# Tuning a minibinder against a bacterial phospholipase D

This site on a bacterial phospholipase D poses a problem of mixed chemistry. Acidic and basic side chains lie close together among small hydrophobic patches, spread over helices, strands and loops. A binder has to cover the nonpolar surface while accommodating charges of both signs. All structures and binding effects described here come from computation, not from measurement.

Target sequence: MAPATDMPQLVIDAEHFTRVVSQGILQAKLSIDIATADFKAMLVPDGGGRRAVSIVRVLEKLARRGVEIRLLHAGTPSSAALVDLKRALPEKLTIRRCPRLHAKAVIIDCAWMYLGSANLTGAGLGAKGQGRRNFEWGICTTWPALIDGVLEQFNALWEGHRCTDCRRKDICPVPLEEPEL

Starting design, a helical minibinder of 75 residues: MSYVDEVVERAKKIAKESKNNDELFKEAGKLAEEVKNKKGVTKEQIKELKEKLRELSEETADYKILIISREIGKI

Modelled complex:
């Protein structure tokens, strides 16, 4: 059996919305693992392009359809987007916080990964227009060794394995803290 | 057959027989907990298990196998 040979593909600026959101998050069938330093209620144009909805509602809908979503962030637990998501938190969606997290990654179905500079925000991964979006660079890949490597790091943080030896407990009052209501 | 091979066969069965995502995640979690609690399982065996599950997923084109591997990776 030949291994899947998938050269990482560069993702530049506006391509982030198309590659990561439209072709990634929105197409998930089993799982989404998100690492983001900042999370905001970015707008996602619908499939027809005539209306936009919040990423909060998109994640909620996917989770209610059975997609397991893990959102690991480094932001403020009381941010409006996280509070809104928690208020309607479906069983399949879980949010945990590590203030030391600065990685930005999106892994779909354990089989596709974005790794780059863009946070889950309107200016990062979102569809903000020319002139308002951030300059963002990253890669996407189906390369198993890279995805498994990032998943290993994600899981170690998610499960609290890095908290035992953490030296920044003074800025982390509740390890793996969920958003406040 | 080795313990790693037994787990791979059970993962194959879970992926084939799960009727929906809820059942898949429930059964994957049960298997992962069993592996976690099994005495004598080494880090090398866990690495071998994950490698074999990735190979199986590629052979079958079945991403449900990868979900099971992810749950085991939480150990």
């Amino acid at each position: 059996m030949a291994p899947a040979t998938d050269m990482p593909q560069l993702v530049i600026d506006a391509e982030h919305f198309t590659r990561v959101v439209s072709q990634g998050i929105l197409q998930a069938k089993l799982s989404i693992d998100i690492a983001t330093a900042d999370f905001k209620a970015m707008l996602v144009p619908d499939g027809g392009g005539r209306r936009a909805v919040s990423i909060v509602r998109v994640l909620e809908k996917l989770a209610r359809r059975g997609v397991e979503i893990r959102l690991l962030h480094a932001g403020t637990p009381s941010s409006a987007a996280l509070v809104d998501l928690k208020r309607a938190l479906p069983e399949k969606l879980t949010i945990r916080r590590c203030p030391r997290l600065h990685a930005k990654a999106v892994i779909i179905d354990c089989a596709w990964m974005y790794l780059g500079s863009a946070n889950l925000t309107g200016a990062g991964l979102g569809a903000k227009g020319q002139g308002r979006r951030n300059f963002e660079w990253g890669i996407c890949t189906t390369w198993p060794a890279l995805i498994d490597g990032v998943l290993e790091q994600f899981n170690a943080l998610w499960e609290g394995h890095r908290c035992t030896d953490c030296r920044r407990k003074d800025i982390c009052p509740v390890p793996l803290e969920e958003p406040e209501l | 057959m080795s313990y790693v091979d037994e787990v791979v066969e059970r993962a194959k069965k879970i992926a084939k027989e799960s009727k929906n995502n809820d059942e898949l995640f429930k059964e994957a979690g049960k298997l992962a907990e069993e592996v976690k609690n099994k005495k004598g399982v080494t880090k090398e065996q866990i690495k071998e298990l994950k490698e074999k599950l990735r190979e199986l997923s590629e052979e079958t084109a079945d991403y449900k196998i990868l979900i099971i591997s992810r749950e085991i990776g939480k150990i």

Every mutation is in the binder. Each mutant is made from the best design so far, called the reference, and is compared with it. The starting design is the first reference.

## 1. R70Y

Binder R70, on helix 4, forms salt bridges with target D33 and E68 and packs against target C110 and the target's own R70, despite their like charge. With tyrosine here, the mutant scores far below the reference.

The complex has no reliable pose, so new contacts cannot be assigned. Tyrosine is uncharged, and losing both salt bridges is the likely cause.

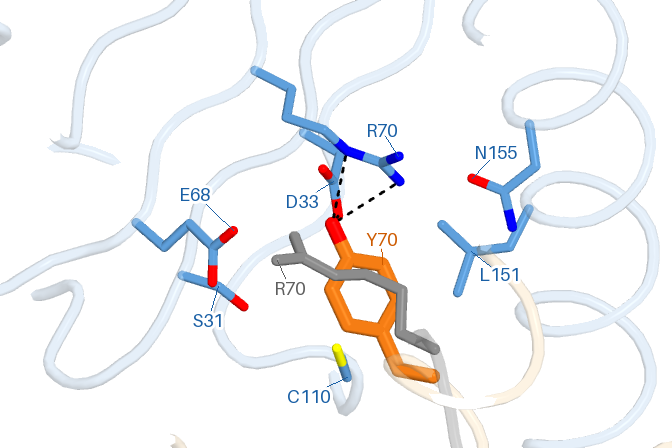
Binder R70Y near target D33, E68, R70 and C110, with the old side chain in gray, the new one in orange and target residues in blue. These views use one predicted model apiece and draw its polar contacts as dashes; a bond that most other predictions lack is treated as absent in the text.

## 2. N21P

On helix 2, binder N21 hydrogen-bonds to the backbone of target K29 and G66 and rests against G66. Predicted binding is much weaker with proline.

No placement of the mutant is trustworthy. Proline cannot donate hydrogen bonds to those two target loops, and it may also distort the local binder backbone.

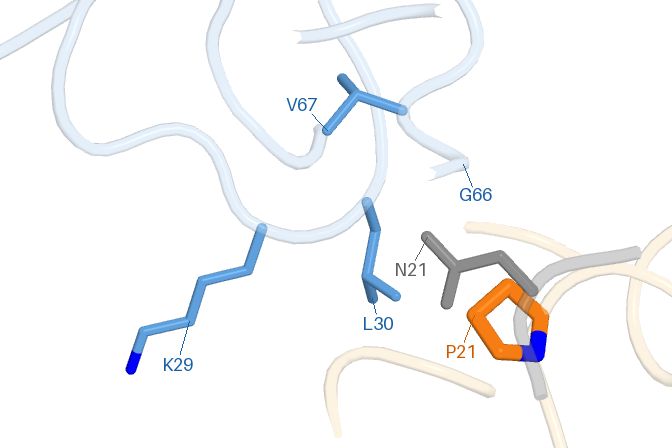
Binder N21P beside target K29, L30, G66 and V67.

## 3. K39S and Y63K

Binder K39 sits in a loop with no lasting target contact, while Y63, on helix 4, packs against target A111. The double mutant scores above the reference and replaces it, so both mutations carry forward.

S39 also stays clear of the target, and K63 keeps the contact with A111. Lysine may suit the neighborhood of acidic target D109, but no salt bridge appears in this model, and this mutant alone cannot separate the two mutations.

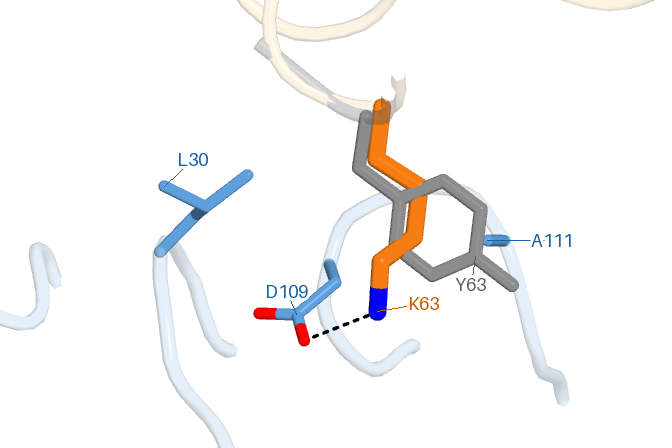
Binder Y63K with target L30, D109 and A111.

## 4. K74R

Near the end of helix 4, binder K74 packs against target E159 and lies close to the like charge of target R70. Arginine weakens predicted binding, and the reference stands.

The binder adopts a different pose. R74 forms a salt bridge with target D33, hydrogen-bonds to the backbone of E68 and packs against S31, D33, E68 and R70, whose positive charge is still close. These contacts apparently do not make up for leaving the earlier arrangement.

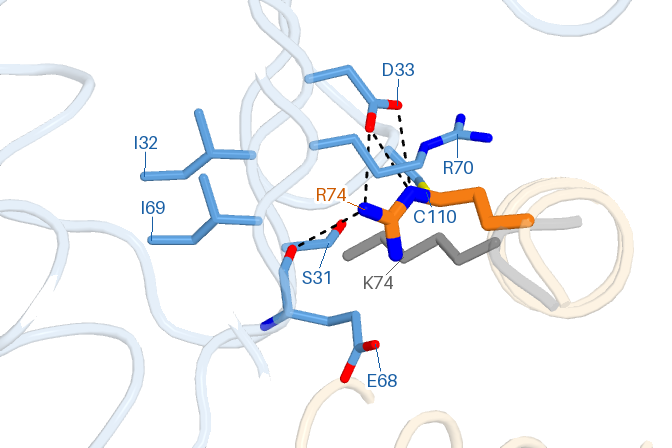
Binder K74R near target S31, D33, E68 and R70, with the earlier binder superposed on the mutant's pose.

## 5. K74D

This mutation reverses the charge of the same binder lysine, which lies against target E159 and near target R70. The mutant scores far below the reference.

D74 ends up against target E152, acid next to acid, and binder R70 loses its salt bridge to target E68. Repulsion probably contributes, although the arginine result shows that positive charge alone is not enough here.

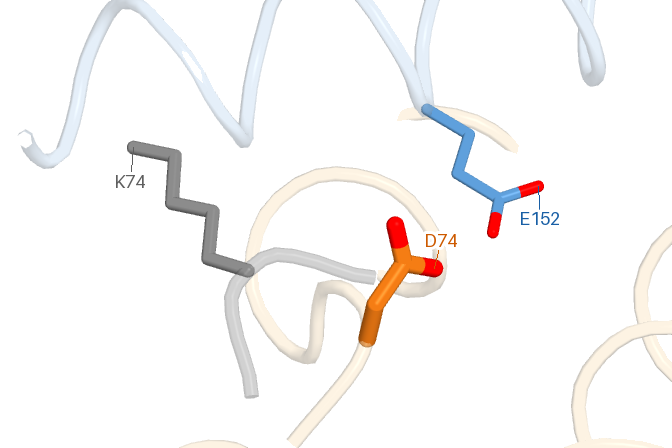
Binder K74D and target E152, with the earlier binder superposed on the mutant's pose.

## 6. N21Q and G73S

Binder N21 holds the backbone of target K29 and G66, and G73, on helix 4, only grazes target N155. Together the two mutations make predicted binding much weaker.

The resulting pose is too uncertain to read. Glutamine may be too long for the hydrogen bonds that asparagine makes, or serine may crowd the target helix. Either or both could be responsible.

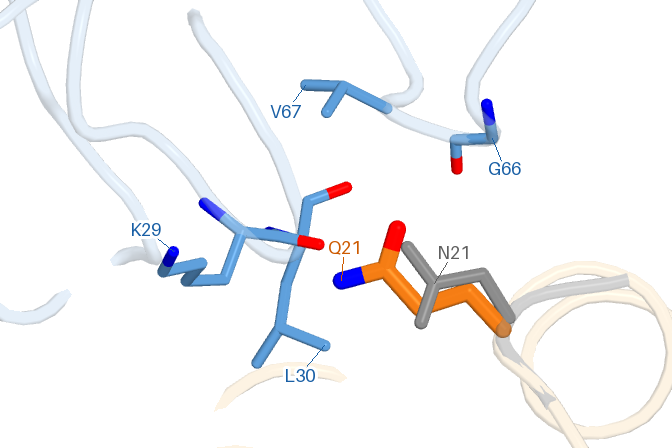
Binder N21Q by target K29 and G66, with the mutant superposed on the reference pose.

## 7. D22N

Binder D22, on helix 2, forms a salt bridge with target K92. Its neutral counterpart, asparagine, scores far below the reference.

The mutant finds no convincing position on the target. Because the side chain hardly changes in size, the missing negative charge is the most plausible explanation.

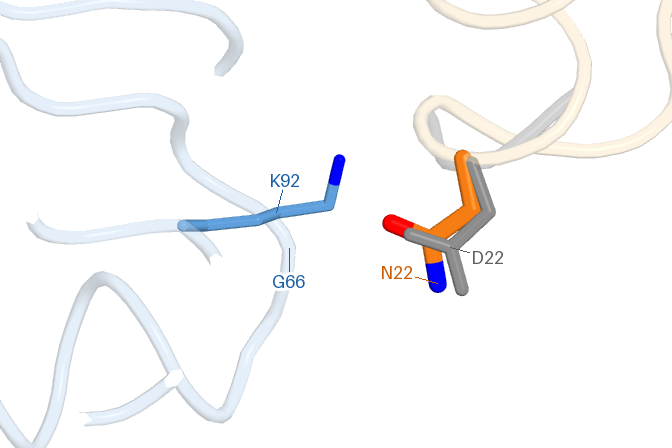
Binder D22N with target G66 and K92, the mutant superposed on the reference pose.

## 8. E71D

Binder E71, on helix 4, lies close to another acid, target E68. Shortening it to aspartate strengthens predicted binding, and this mutant becomes the reference.

D71 makes no persistent target contact, and binder F25 gains packing against target K92. The shorter side chain probably eases repulsion by drawing its charge away from E68. Removing an unfavorable contact can be as useful as adding a favorable one.

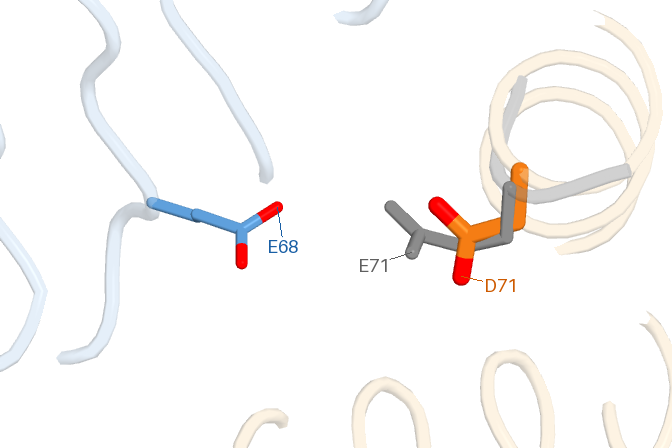
Binder E71D next to target E68.

## 9. K74R

Arginine is tried again, now with D71 present. Binder K74 still packs against target E159, near target R70. This time the mutant scores far below the reference.

R74 forms a salt bridge with E159 but also lies close to two positive charges, target R70 and R96. The bulkier group may be hard to fit among these basic neighbors. In both backgrounds, arginine gains a salt bridge and still does worse than lysine.

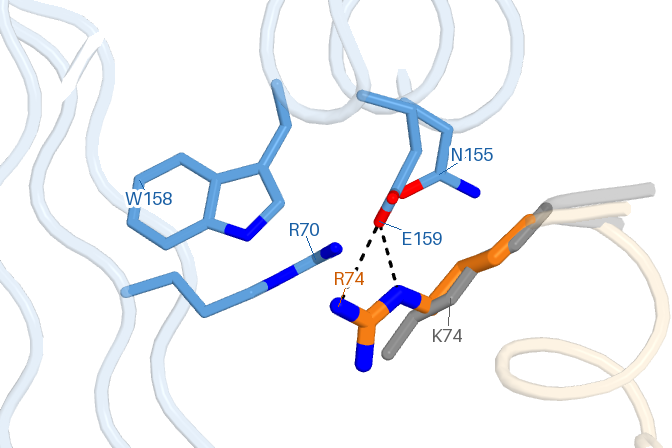
Binder K74R among target R70, N155, W158 and E159.

## 10. F25E

The ring of binder F25, on helix 2, packs against target E68 and K92. Predicted binding becomes much weaker when glutamate takes its place.

No dependable pose emerges. Glutamate could in principle pair with K92, but it gives up the broad nonpolar face of the ring and would bring negative charge toward E68, both likely costs.

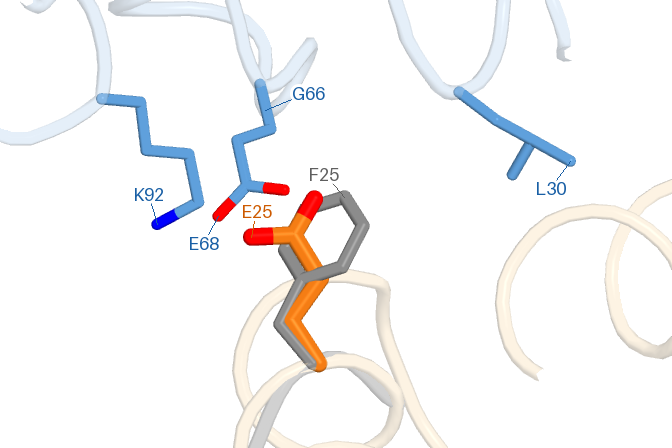
Binder F25E near target L30, E68 and K92, with the mutant superposed on the reference pose.

## 11. S69N

Binder S69, on helix 4, has no consistent contact with the target. The asparagine mutant scores above the reference and takes over that role.

N69 hydrogen-bonds to target D148. Elsewhere, binder K50 gains a salt bridge to D148, binder E58 packs against target P144, and binder K63 packs against target D109. Binder R54 loses its hydrogen bond to the backbone of target C110. The longer amide seems to reach an acid that serine cannot, and the neighboring contacts may adjust around it.

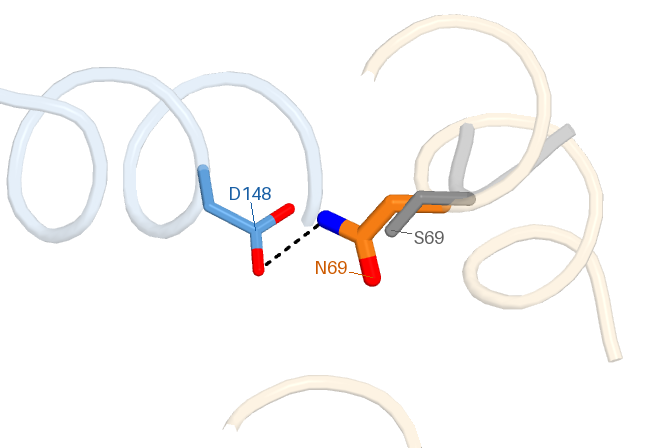
Binder S69N and target D148.

## 12. K47A

Binder K47, on helix 3, does not regularly touch the target. Trimming it to alanine leaves predicted binding about the same, and the mutation is not kept.

A47 makes no steady contact either, consistent with a position outside the interface.

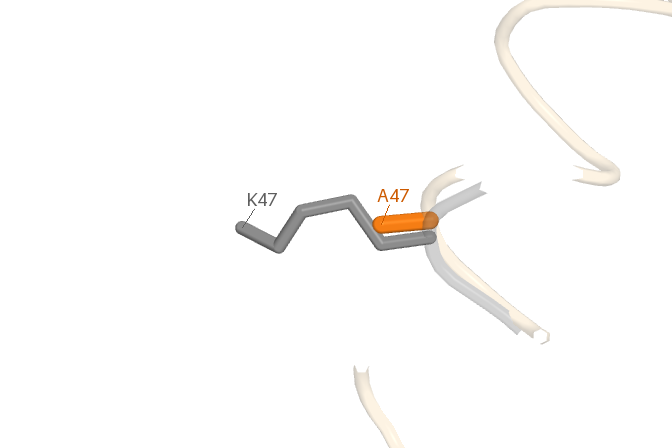
Binder K47A, with no target residue near enough to be drawn.

## 13. K63R

In the current reference, binder K63 packs against target D109 and A111 and forms a salt bridge with D109. Arginine scores about level with it, so lysine stays.

R63 retains the salt bridge and the packing on A111. Either long, basic side chain appears to serve here.

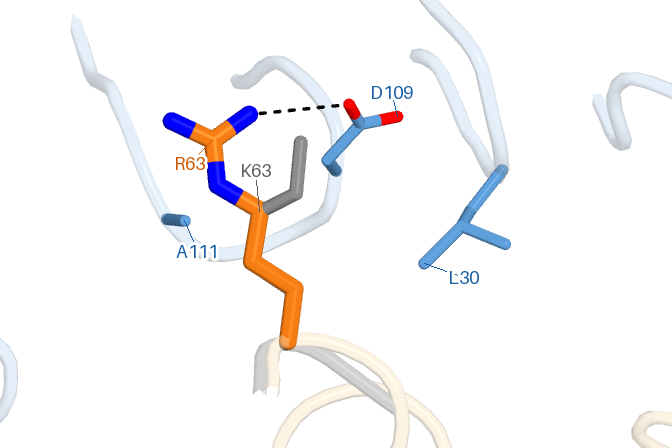
Binder K63R alongside target L30, D109 and A111.

## 14. G73V

Binder G73 has no side chain and only brushes target N155. With valine, the mutant falls far below the reference.

V73 packs against target E152, while binder K50 loses its salt bridge to target D148. The branched side chain probably wedges helix 4 away from the target. This fits the earlier mutant containing G73S, though that one also changed binder N21.

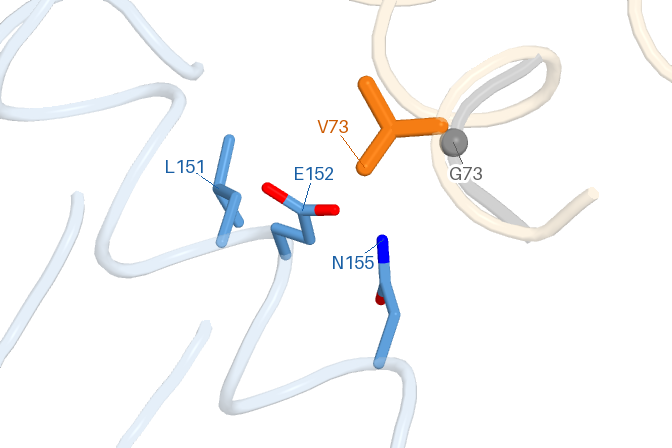
Binder G73V facing target L151, E152 and N155.

## 15. R70M

Binder R70 bridges target D33 and E68 near target R70, packs against target C110 and L151, and makes a backbone hydrogen bond with target N155. Methionine, long but neutral, gives much weaker predicted binding.

M70 keeps only the packing on C110. Binder F25 loses contact with target K92, and binder K50 and N69 both lose their bonds to target D148. Together with the tyrosine result, this suggests that arginine's charged group anchors the wider interface.

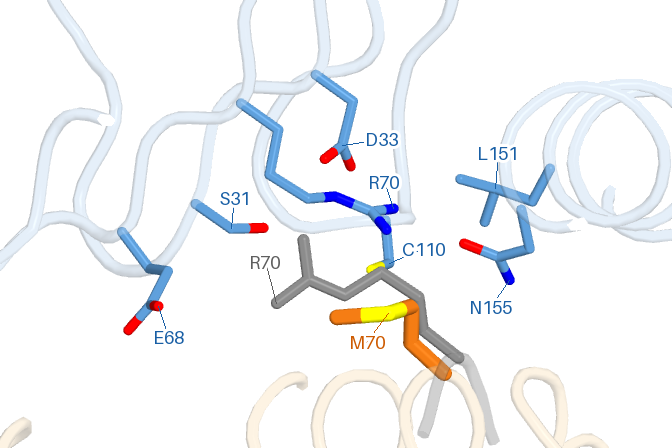
Binder R70M with target D33, E68, R70, C110, L151 and N155.

## 16. I75M

The binder's last residue, I75, makes only glancing contact with target H161. Methionine brings no real change in predicted binding and is not carried forward.

M75 touches H161 just as lightly, so this end of the chain probably contributes little.

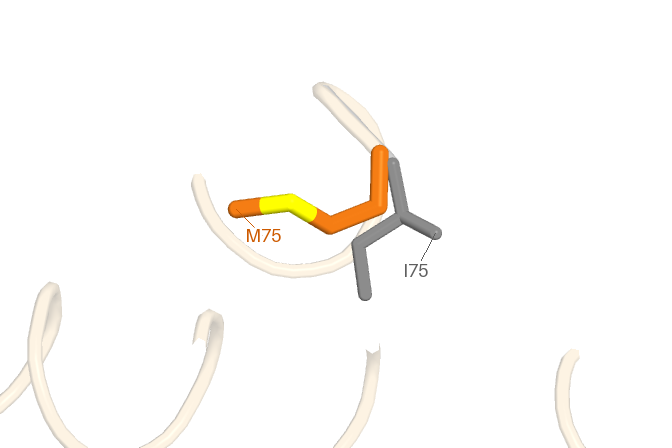
Binder I75M, shown without target residues because none is close enough.

## 17. K63Y

This mutation restores the original tyrosine in place of binder K63, which pairs with target D109 and packs against D109 and A111. The mutant scores below the reference, and lysine is retained.

Y63 touches A111 but loses the interaction with D109. Since arginine matches lysine and tyrosine does not, positive charge is the likely advantage. This also supports Y63K as a contributor in mutant 3, although the background has since changed.

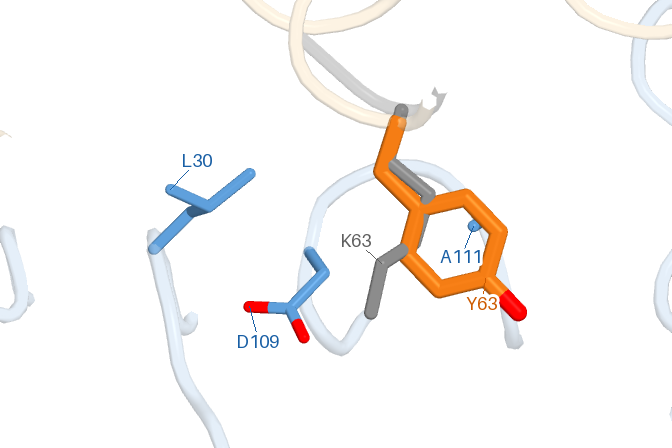
Binder K63Y near target L30, D109 and A111.

## The resulting design

The best design is mutant 11, which carries K39S, Y63K, S69N and E71D. It scores far above the starting design, and its interface is predicted with confidence.

Final sequence: MSYVDEVVERAKKIAKESKNNDELFKEAGKLAEEVKNKSGVTKEQIKELKEKLRELSEETADKKILIINRDIGKI

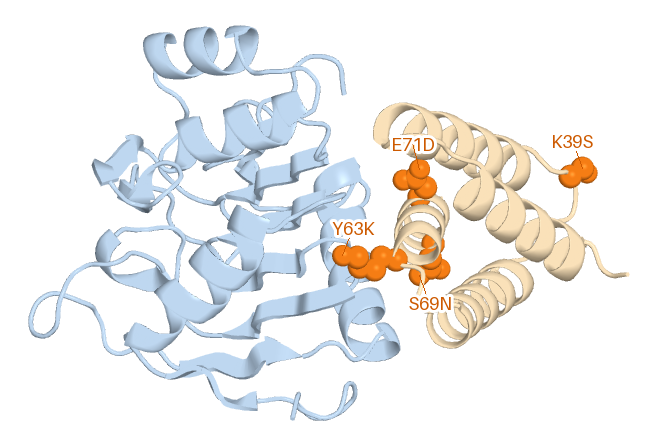
The whole final complex, with the target in pale blue, the binder in pale orange and side chains that differ from the start as orange spheres.

## What this target wants from a binder

On binder helix 4, the predictions favor arginine at position 70 to pair with target D33 and E68, lysine or arginine at 63 for target D109, and asparagine at 69 for target D148. They also favor glycine at 73, where space seems tight, and lysine at 74 beside target E159. At 71, aspartate is preferred to glutamate, probably because it stays clear of target E68.

On helix 2, they favor asparagine at 21 for the backbone of target K29 and G66, an acid at 22 for target K92, and phenylalanine at 25 against target E68 and K92.

Other modelled contacts are not tested by mutation. Binder L66 covers target C110 and A111, binder I67 covers target L30, binder K50 and R54 pair with target D148, and binder R54 and E58 rest on target P144. Binder positions 47 and 75 tolerate the substitutions tried.

The predictions argue against neutralizing binder positions 22, 63 or 70, placing proline at 21, adding bulk at 73, or putting an acid at 25 or 74. They also disfavor arginine at 74, even when it forms a new salt bridge.